The target is a GINS subunit domain-containing protein from Polyporales, possibly a single domain of the full sequence. GINS is a component of the helicase machinery that unwinds DNA during eukaryotic replication.

Target sequence: MAGPSFIDRVRNAAADDDVPIRDDFGPILAQDIAEETSLQQLIRHWTNERHAPDILPAQEHLLGRLLDHIRKQSDDVQLLRADPDSSEEEHFRIILVQTEVERVKFVIRSYIRTRIHKIEKYAQYISATPDMHERLSQGELEHAQRAYRSRKEDWTTTSRSLLR

The binder is a minibinder of 84 residues, and its starting sequence was the first reference.

Starting binder: SSAMYEILLNIYLNHNGGGESEEEAESFISWILEDFDEDEDEEEDEEDFEDYMINFHKKMLSKFYSEEEVEELVELIKERLRAL

This is the structural model for those sequences.
């Protein structure tokens, strides 16, 4: 029998379950089938944020956990890529781990971008409504305040110019 | 353009509590945002996510594999993305 094709070798390496410890992206046991991974939770919050008319509570703890997780995975990948003795199977596993890392990066950036757009859109309302501050992280609140000040200054300058 | 950077860095530093230096954290958050265009007006959705992932993998895999091998790997990656 001729040796396995390129794609068969990749599928075999991807199916090799030598990973001893699961992170937030690990397999779901039958008893845990209702429990979401951290990435699945962020995807749900991102979806909800895109569809909600106002800004939802920031998921700071979830974001922190995901940032920590991909930091560790990125460090591990860099060490493995620097190893000149790494096998073809290790290279395939590195590619798959990088896939998960890039998925997490994309969702984090998209979630925050959606919130930034809402913060800028609602900067005046947020500034006037202290109850809304509880929904924002510290950096988001600072951004809302800066966006409100900038917009207010533009209107003042523009109005004075037009009144001439 | 620095709004996302400031937001993410603040969240990361508050969560990490001093487990690494501020310089290391700044470098990490810059890496998170390396390919992200904050000035783009386009609204992103799930279709944009799949396109992003396909383009990322094509760039990465092209460094190591032939065009034919890259196409085969991309199809496997699409299968995994759609299963999630």
């Amino acid at each position: 029998m001729a040796g396995p094709s390129f794609i068969d070798r990749v599928r075999n390496a991807a199916a090799d379950d030598d990973v001893p410890i699961r992170d937030d992206f690990g397999p779901i046991l039958a008893q845990d089938i209702a429990e979401e991974t951290s990435l699945q939770q962020l995807i749900r919050h991102w979806t909800n944020e895109r569809h909600a008319p106002d800004i939802l509570p920031a998921q700071e703890h979830l974001l922190g956990r995901l940032l920590d997780h991909i930091r560790k995975q990125s460090d591990d990948v860099q060490l493995l890529r620097a190893d000149p003795d790494s096998s073809e199977e290790e290279h395939f596993r590195i590619i798959l781990v990088q896939t998960e890392v890039e998925r997490v990066k994309f969702v984090i950036r998209s979630y925050i971008r959606t919130r930034i757009h809402k913060i800028e859109k609602y900067a005046q309302y947020i500034s006037a409504t202290p109850d809304m501050h509880e929904r924002l992280s510290q950096g988001e609140l600072e951004h809302a305040q800066r966006a409100y000040r900038s917009r207010k200054e533009d209107w003042t300058t523009t109005s004075r110019s037009l009144l001439r | 353009s620095s709004a996302m950077y400031e937001i993410l860095l603040n969240i990361y530093l508050n969560h990490n509590g001093g487990g690494e230096s501020e310089e290391e954290a700044e470098s990490f958050i810059s890496w998170i945002l390396e390919d992200f265009d904050e000035d783009e007006d386009e609204e992103e959705d799930e279709e944009d996510f799949e396109d992003y992932m396909i383009n990322f993998h094509k760039k990465m895999l092209s460094k190591f594999y032939s065009e034919e091998e890259v196409e085969e790997l991309v199809e496997l990656i699409k299968e995994r993305l759609r299963a999630l």

The site on the target is almost entirely helical. It combines greasy patches (Phe6, Ile7 and Val10; Leu63, Leu67 and Ile70; Phe92 and Ile95) with a helix rich in positive charge, including Arg103, Lys105, Arg109 and Arg113. The acids Glu100 and Glu102 lie among those basic residues.

The structures were modelled and the binding effects, however plausible, are only predictions; nothing here was measured. Each candidate was built on the reference of the moment and replaced it only if predicted to bind better.

## Candidate 1: I32Y

Consequence of I32Y: preserved binding, as predicted, and the reference stayed unchanged. Ile32, in the binder's second helix, packed on target Leu67, Ile70 and Lys105, while its backbone hydrogen-bonded to Arg109. Tyr32 kept the three packing contacts, added Ile108, and its side chain hydrogen-bonded to the backbone of Lys105. Nearby, the binder's Trp31 lost its packing on Val101 and its backbone hydrogen bond to Lys105. The larger, partly polar ring probably gained about as much as its neighbor gave up.

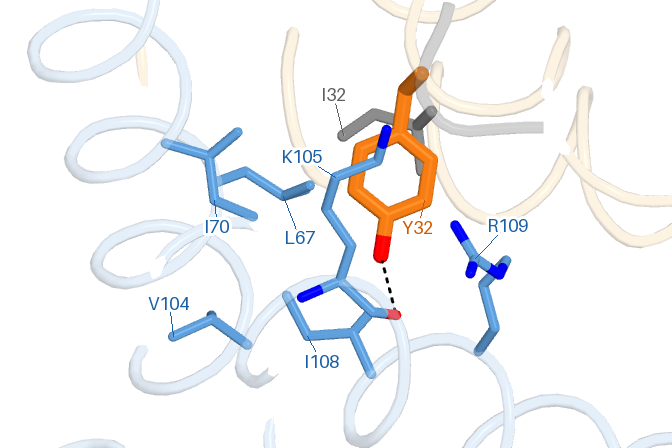
I32Y in close-up, with the old side chain in gray, the new one in orange, and target residues including Leu67, Ile70, Lys105 and Arg109 in blue. Here and below, any dashes link polar atoms that lie close in one sampled model; the discussion ignores those that don't recur across predictions.

## Candidate 2: I32L + D37Y

With I32L + D37Y in the binder, predicted affinity for the target held, so neither mutation was carried forward. Leu32 packed only on target Lys105, losing Leu67 and Ile70, though its backbone bond to Arg109 survived. In the loop after helix 2, Asp37 had only grazed target Arg113, and Tyr37 found no lasting partner. Binder Trp31 and Tyr52 each lost a hydrogen bond as well. These contacts suggest a loss, so they do not explain the tie.

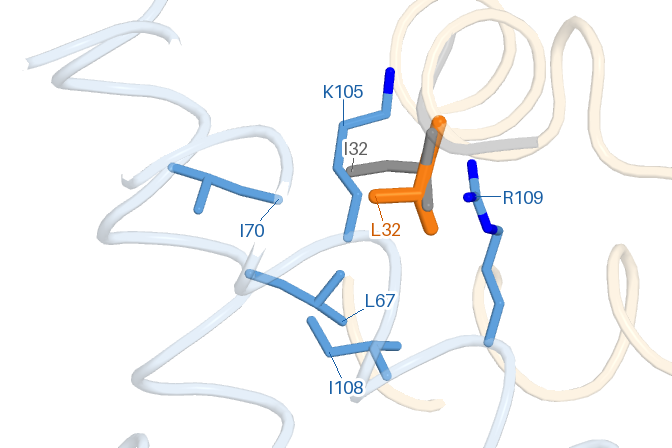
I32L in close-up, with target residues Leu67, Ile70, Lys105, Ile108 and Arg109.

## Candidate 3: N16H + L33R

For N16H + L33R, predicted binding was steady, and the reference was kept. Asn16, in the loop after the first helix, had made only slight contact with target Asp68; His16 hydrogen-bonded to it. At the end of helix 2, Leu33 had packed on target Arg109, but Arg33 merely brushed it. Like charges facing each other may have offset the new hydrogen bond.

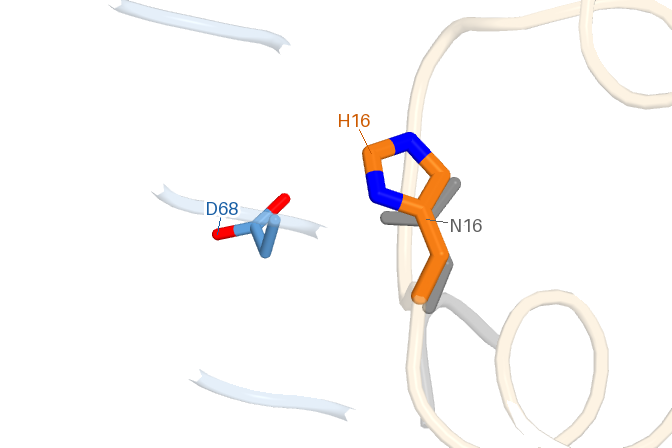
N16H in close-up, beside target Asp68.

## Candidate 4: Y12F + Y65K

Y12F + Y65K — predicted call: no difference. The reference stood. Tyr12, in the first helix, packed on target Leu67, and Phe12 did the same without the hydroxyl. Tyr65, in the loop before helix 4, had packed on target Phe6, Phe92 and Ile95. Lys65 gave up all three and formed a salt bridge with Glu88. An ionic contact may have made up for the lost aromatic packing.

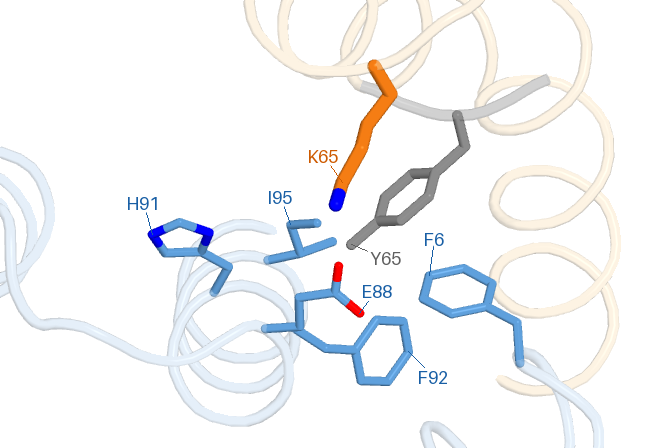
Y65K in close-up, with target residues Phe6, Glu88, His91, Phe92 and Ile95.

## Candidate 5: F28Q + E79T

Consequence of F28Q + E79T: predicted binding was preserved, with no change to the reference. Phe28, in helix 2, packed on target Leu67, Ile70 and Arg71; Gln28 retained only Arg71. Glu79, in the last helix, had just touched target Arg11, and Thr79 made no steady contact. Elsewhere, binder Tyr12 gained a hydrogen bond to Arg71 and Trp31 packed on Ile70. Those gains may have covered for the smaller nonpolar surface at position 28.

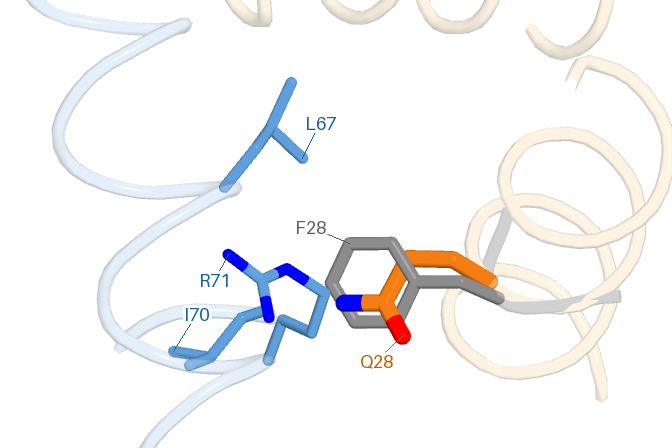
F28Q in close-up, with target residues Leu67, Ile70 and Arg71.

## Candidate 6: E40A + L73I

When E40A + L73I went into the binder, predicted affinity held, and the reference did not move. Glu40, in the loop between helices 2 and 3, had a backbone hydrogen bond to target Arg113. Ala40 lost it and lay only loosely against Arg113 and His117. In helix 4, Leu73 and Ile73 both packed on target Phe6 and Val10, as might be expected of two nonpolar side chains of equal size.

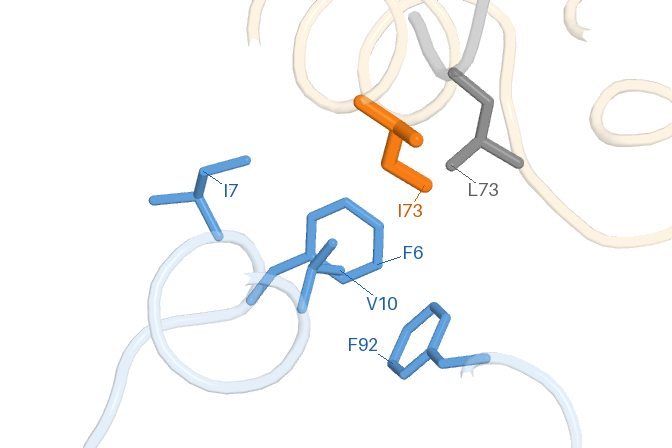
L73I in close-up, with target residues Phe6, Ile7, Val10 and Phe92.

## Candidate 7: F36S + E42V

For F36S + E42V, binding was predicted to be steady, and the reference remained. Phe36, in the loop after helix 2, packed on target Arg109 and Arg113, whereas Ser36 only skimmed them. Glu42 had made faint contact with Arg113, and Val42 made none that lasted. Binder Asp39, however, formed a salt bridge with Arg113, which may have compensated for the missing ring.

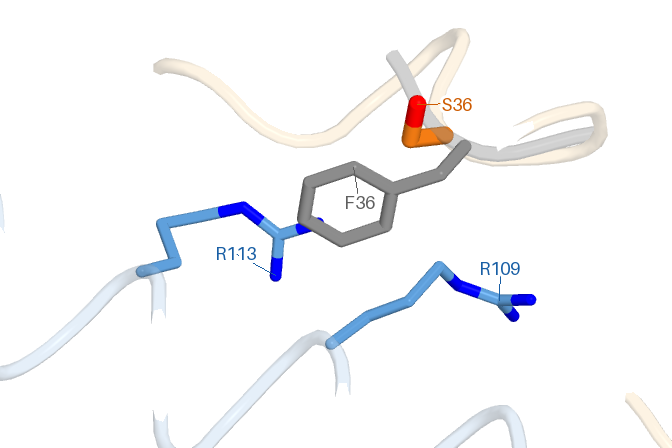
F36S in close-up, with target residues Arg109 and Arg113.

## Candidate 8: F36M + D45S

F36M + D45S — predicted call: no difference. Neither mutation entered the reference. Met36 still packed on target Arg109 but no longer on Arg113. Asp45, just before helix 3, had lain loosely near target Trp46, Arg50 and Phe106; Ser45 stayed near the first two only. A flexible nonpolar side chain seems able to do part of the phenylalanine's work.

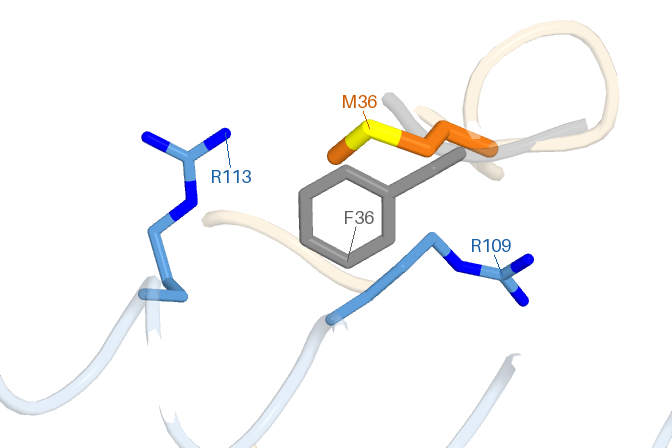
F36M in close-up, with target residues Arg109 and Arg113.

## Candidate 9: H15Y + F36D

Consequence of H15Y + F36D: preserved binding, by prediction, with the same reference going forward. His15, at the end of helix 1, packed on target Gly64 and Arg65. Tyr15 kept both and added His61 and Asp68. Asp36 packed on Arg109 and formed a salt bridge with Arg113. Opposite charge could account for that new pairing, but the contact gains at both positions left the tie unexplained.

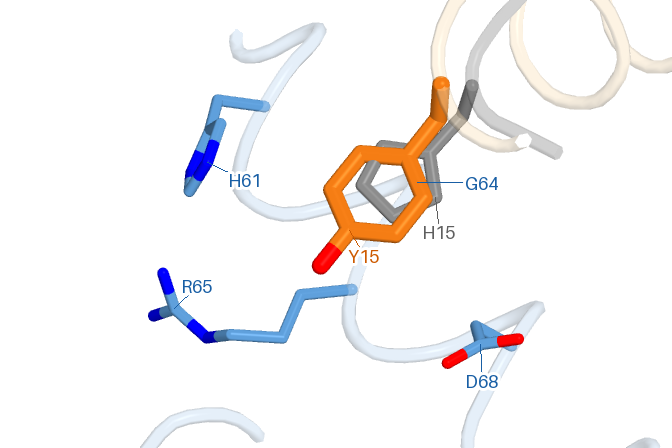
H15Y in close-up, with target residues His61, Gly64, Arg65 and Asp68.

## Candidate 10: F36T

With F36T in the binder, predicted affinity for the target held, and the reference was unaltered. Thr36 packed on target Arg109 but lost Arg113. This time the position was tested alone, so no partner mutation could mask its effect. Together with serine, methionine and aspartate at the same place, it suggests that the aromatic ring contributes little there.

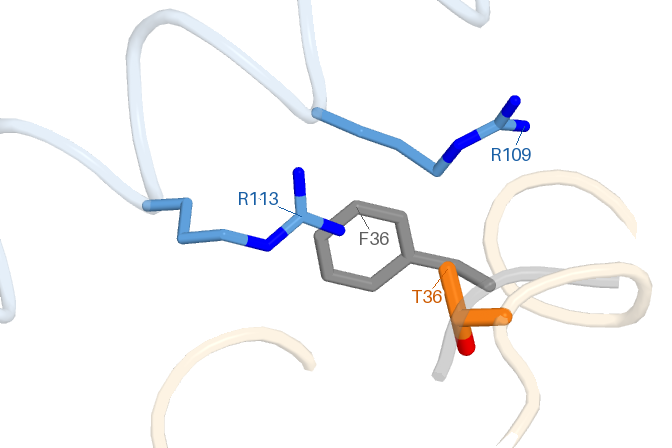
F36T in close-up, with target residues Arg109 and Arg113.

## Candidate 11: E24K + E44D

For E24K + E44D, predicted binding was steady, leaving the reference in place. Residue 24, in helix 2, made only marginal contact with target Arg71 as either glutamate or lysine. Glu44, in the loop before helix 3, had hydrogen-bonded to target Ser110 and formed a salt bridge with Arg113; Asp44 held neither. The shorter acid perhaps could not reach, yet the tie implies that those bonds added little or were compensated elsewhere.

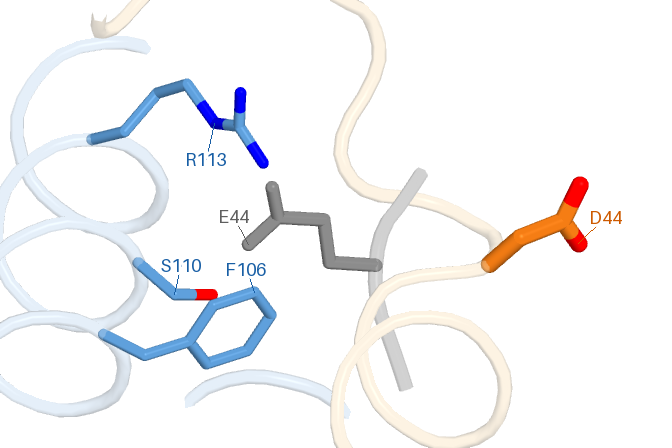
E44D in close-up, with target residues Phe106, Ser110 and Arg113.

## Candidate 12: E40M + Y65F

E40M + Y65F — predicted call: no difference. The reference carried on as before. Met40 lost the backbone hydrogen bond to target Arg113 and found no steady replacement. Phe65 retained only a light touch on Ile95, without the packing on Phe6 and Phe92. Binder Tyr52 also lost its hydrogen bond to Arg109. The contacts offer no clear reason why binding should hold.

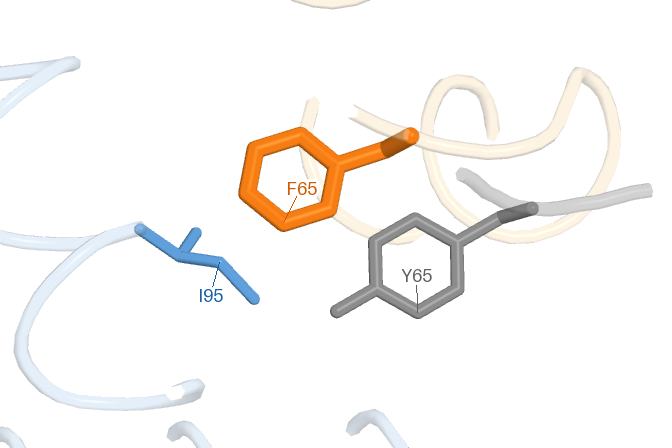
Y65F in close-up, with the old binder laid onto the new pose, beside target Ile95.

## Candidate 13: W31D + I32E

Consequence of W31D + I32E: binding was predicted to be preserved, and both mutations were left out of the reference. Trp31 had packed on target Ser74, Val101 and Lys105 and had a backbone hydrogen bond to Lys105; Asp31 kept no steady contact. Glu32 lost the packing on Leu67 and Ile70 and the backbone bond to Arg109. It gained a salt bridge with Lys105 but sat near Glu102, a like charge. That salt bridge may have offset part of the loss, though hardly all of it.

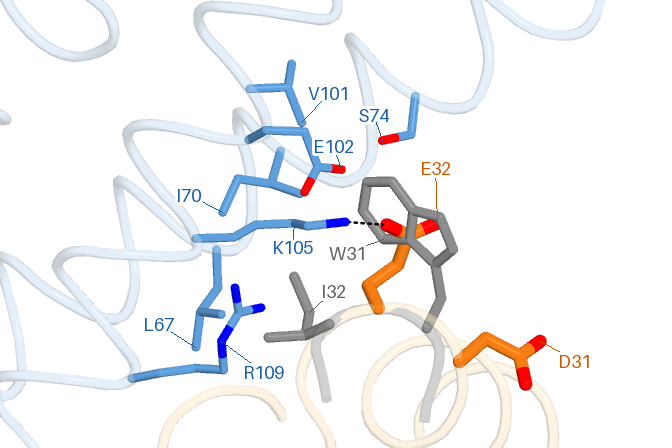
W31D and I32E in close-up, with target residues including Leu67, Ile70, Val101, Glu102, Lys105 and Arg109.

## Candidate 14: E46L + F64Y

With E46L + F64Y in the binder, predicted affinity for the target rose by a large margin, and both mutations were carried into the reference. Glu46, at the start of helix 3, had formed a salt bridge with target Arg50. Leu46 gave that up and packed on Ile43, Arg103, Phe106 and Val107. Phe64, at the far end of the helix, had made only slight contact with target Arg81, and Tyr64 made none that was steady. Binder Glu50 also gained a salt bridge with Arg103. Nonpolar packing by Leu46 is the likeliest source of the gain, but the two mutations were never separated.

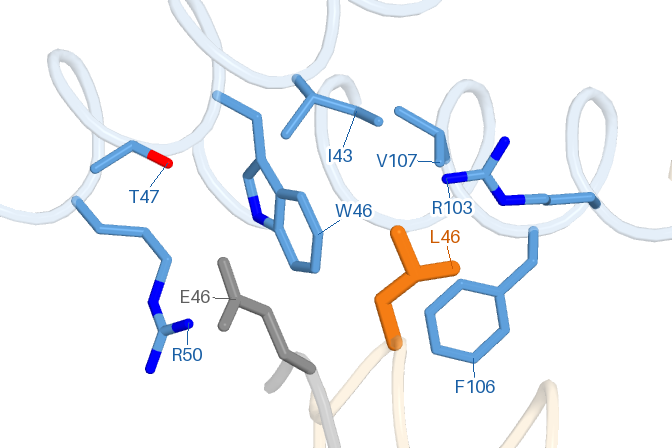
E46L in close-up, with target residues including Ile43, Arg50, Arg103, Phe106 and Val107.

## Candidate 15: E50D

For E50D, predicted binding was plainly higher, and the mutation joined the reference. Glu50, one turn along helix 3 from Leu46, packed on target Arg103 and formed a salt bridge with it. Asp50 did both as well. The charge is the same and the side chain shorter, so the listed contacts do not show where the improvement came from.

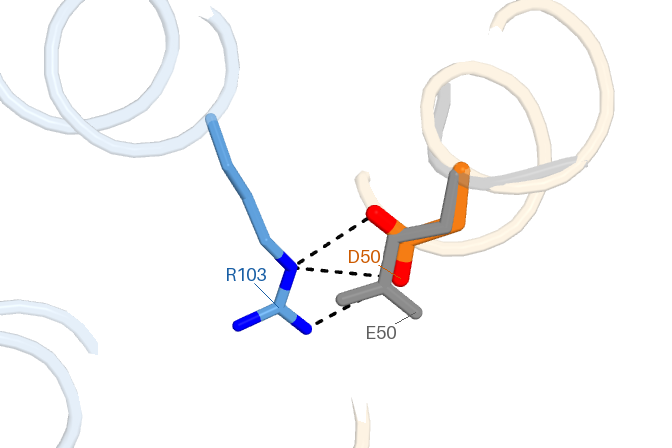
E50D in close-up, beside target Arg103.

## The final design

The best design overall was the last reference, carrying E46L, F64Y and E50D. Its predicted binding was far better than that of the starting binder.

Final binder: SSAMYEILLNIYLNHNGGGESEEEAESFISWILEDFDEDEDEEEDLEDFDDYMINFHKKMLSKYYSEEEVEELVELIKERLRAL

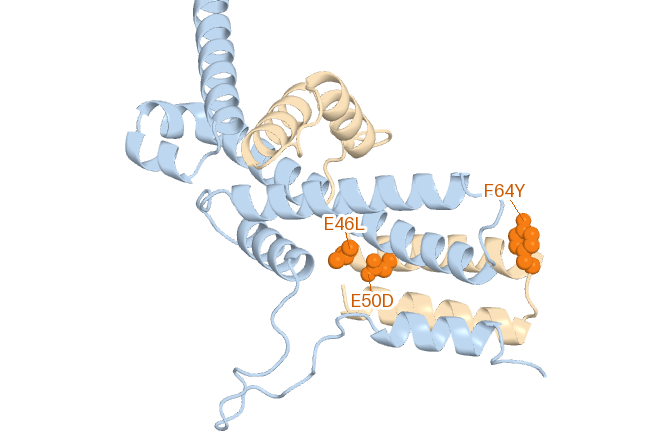
The whole final complex, with the target in pale blue, the binder in pale orange, and the side chains that differ from the start as orange spheres.

## What this target wants from a binder

The predictions favor a nonpolar side chain at position 46, facing target Ile43, Phe106 and Val107, although that lesson is shared with F64Y. At position 50 they favor an acid opposite Arg103, with aspartate ahead of glutamate.

In the final model, Met4, Ile7, Leu8 and Ile11 line helix 1 with nonpolar contacts, and Leu73 and Ile77 cover Phe92 from helix 4. Keeping these greasy is sensible, but only Leu73 was varied, and only to isoleucine.

Other positions looked forgiving. Position 32 accepted tyrosine alone, and leucine or glutamate alongside other mutations. Position 36 accepted threonine alone, and serine, methionine or aspartate in pairs. Position 65 tolerated lysine or phenylalanine, again in pairs. Mutations there are unlikely to gain much by themselves.

As for what to avoid, no candidate was predicted to bind worse, so the cautions are modest. An acid at position 46 forgoes the packing that leucine found. Placing positive charge against the target's arginines, or negative charge near Glu102, is poor chemistry in principle, yet L33R and I32E were both tolerated in their pairs. Nor should a contact gained or lost be taken as a verdict: many changed here while predicted binding stayed level.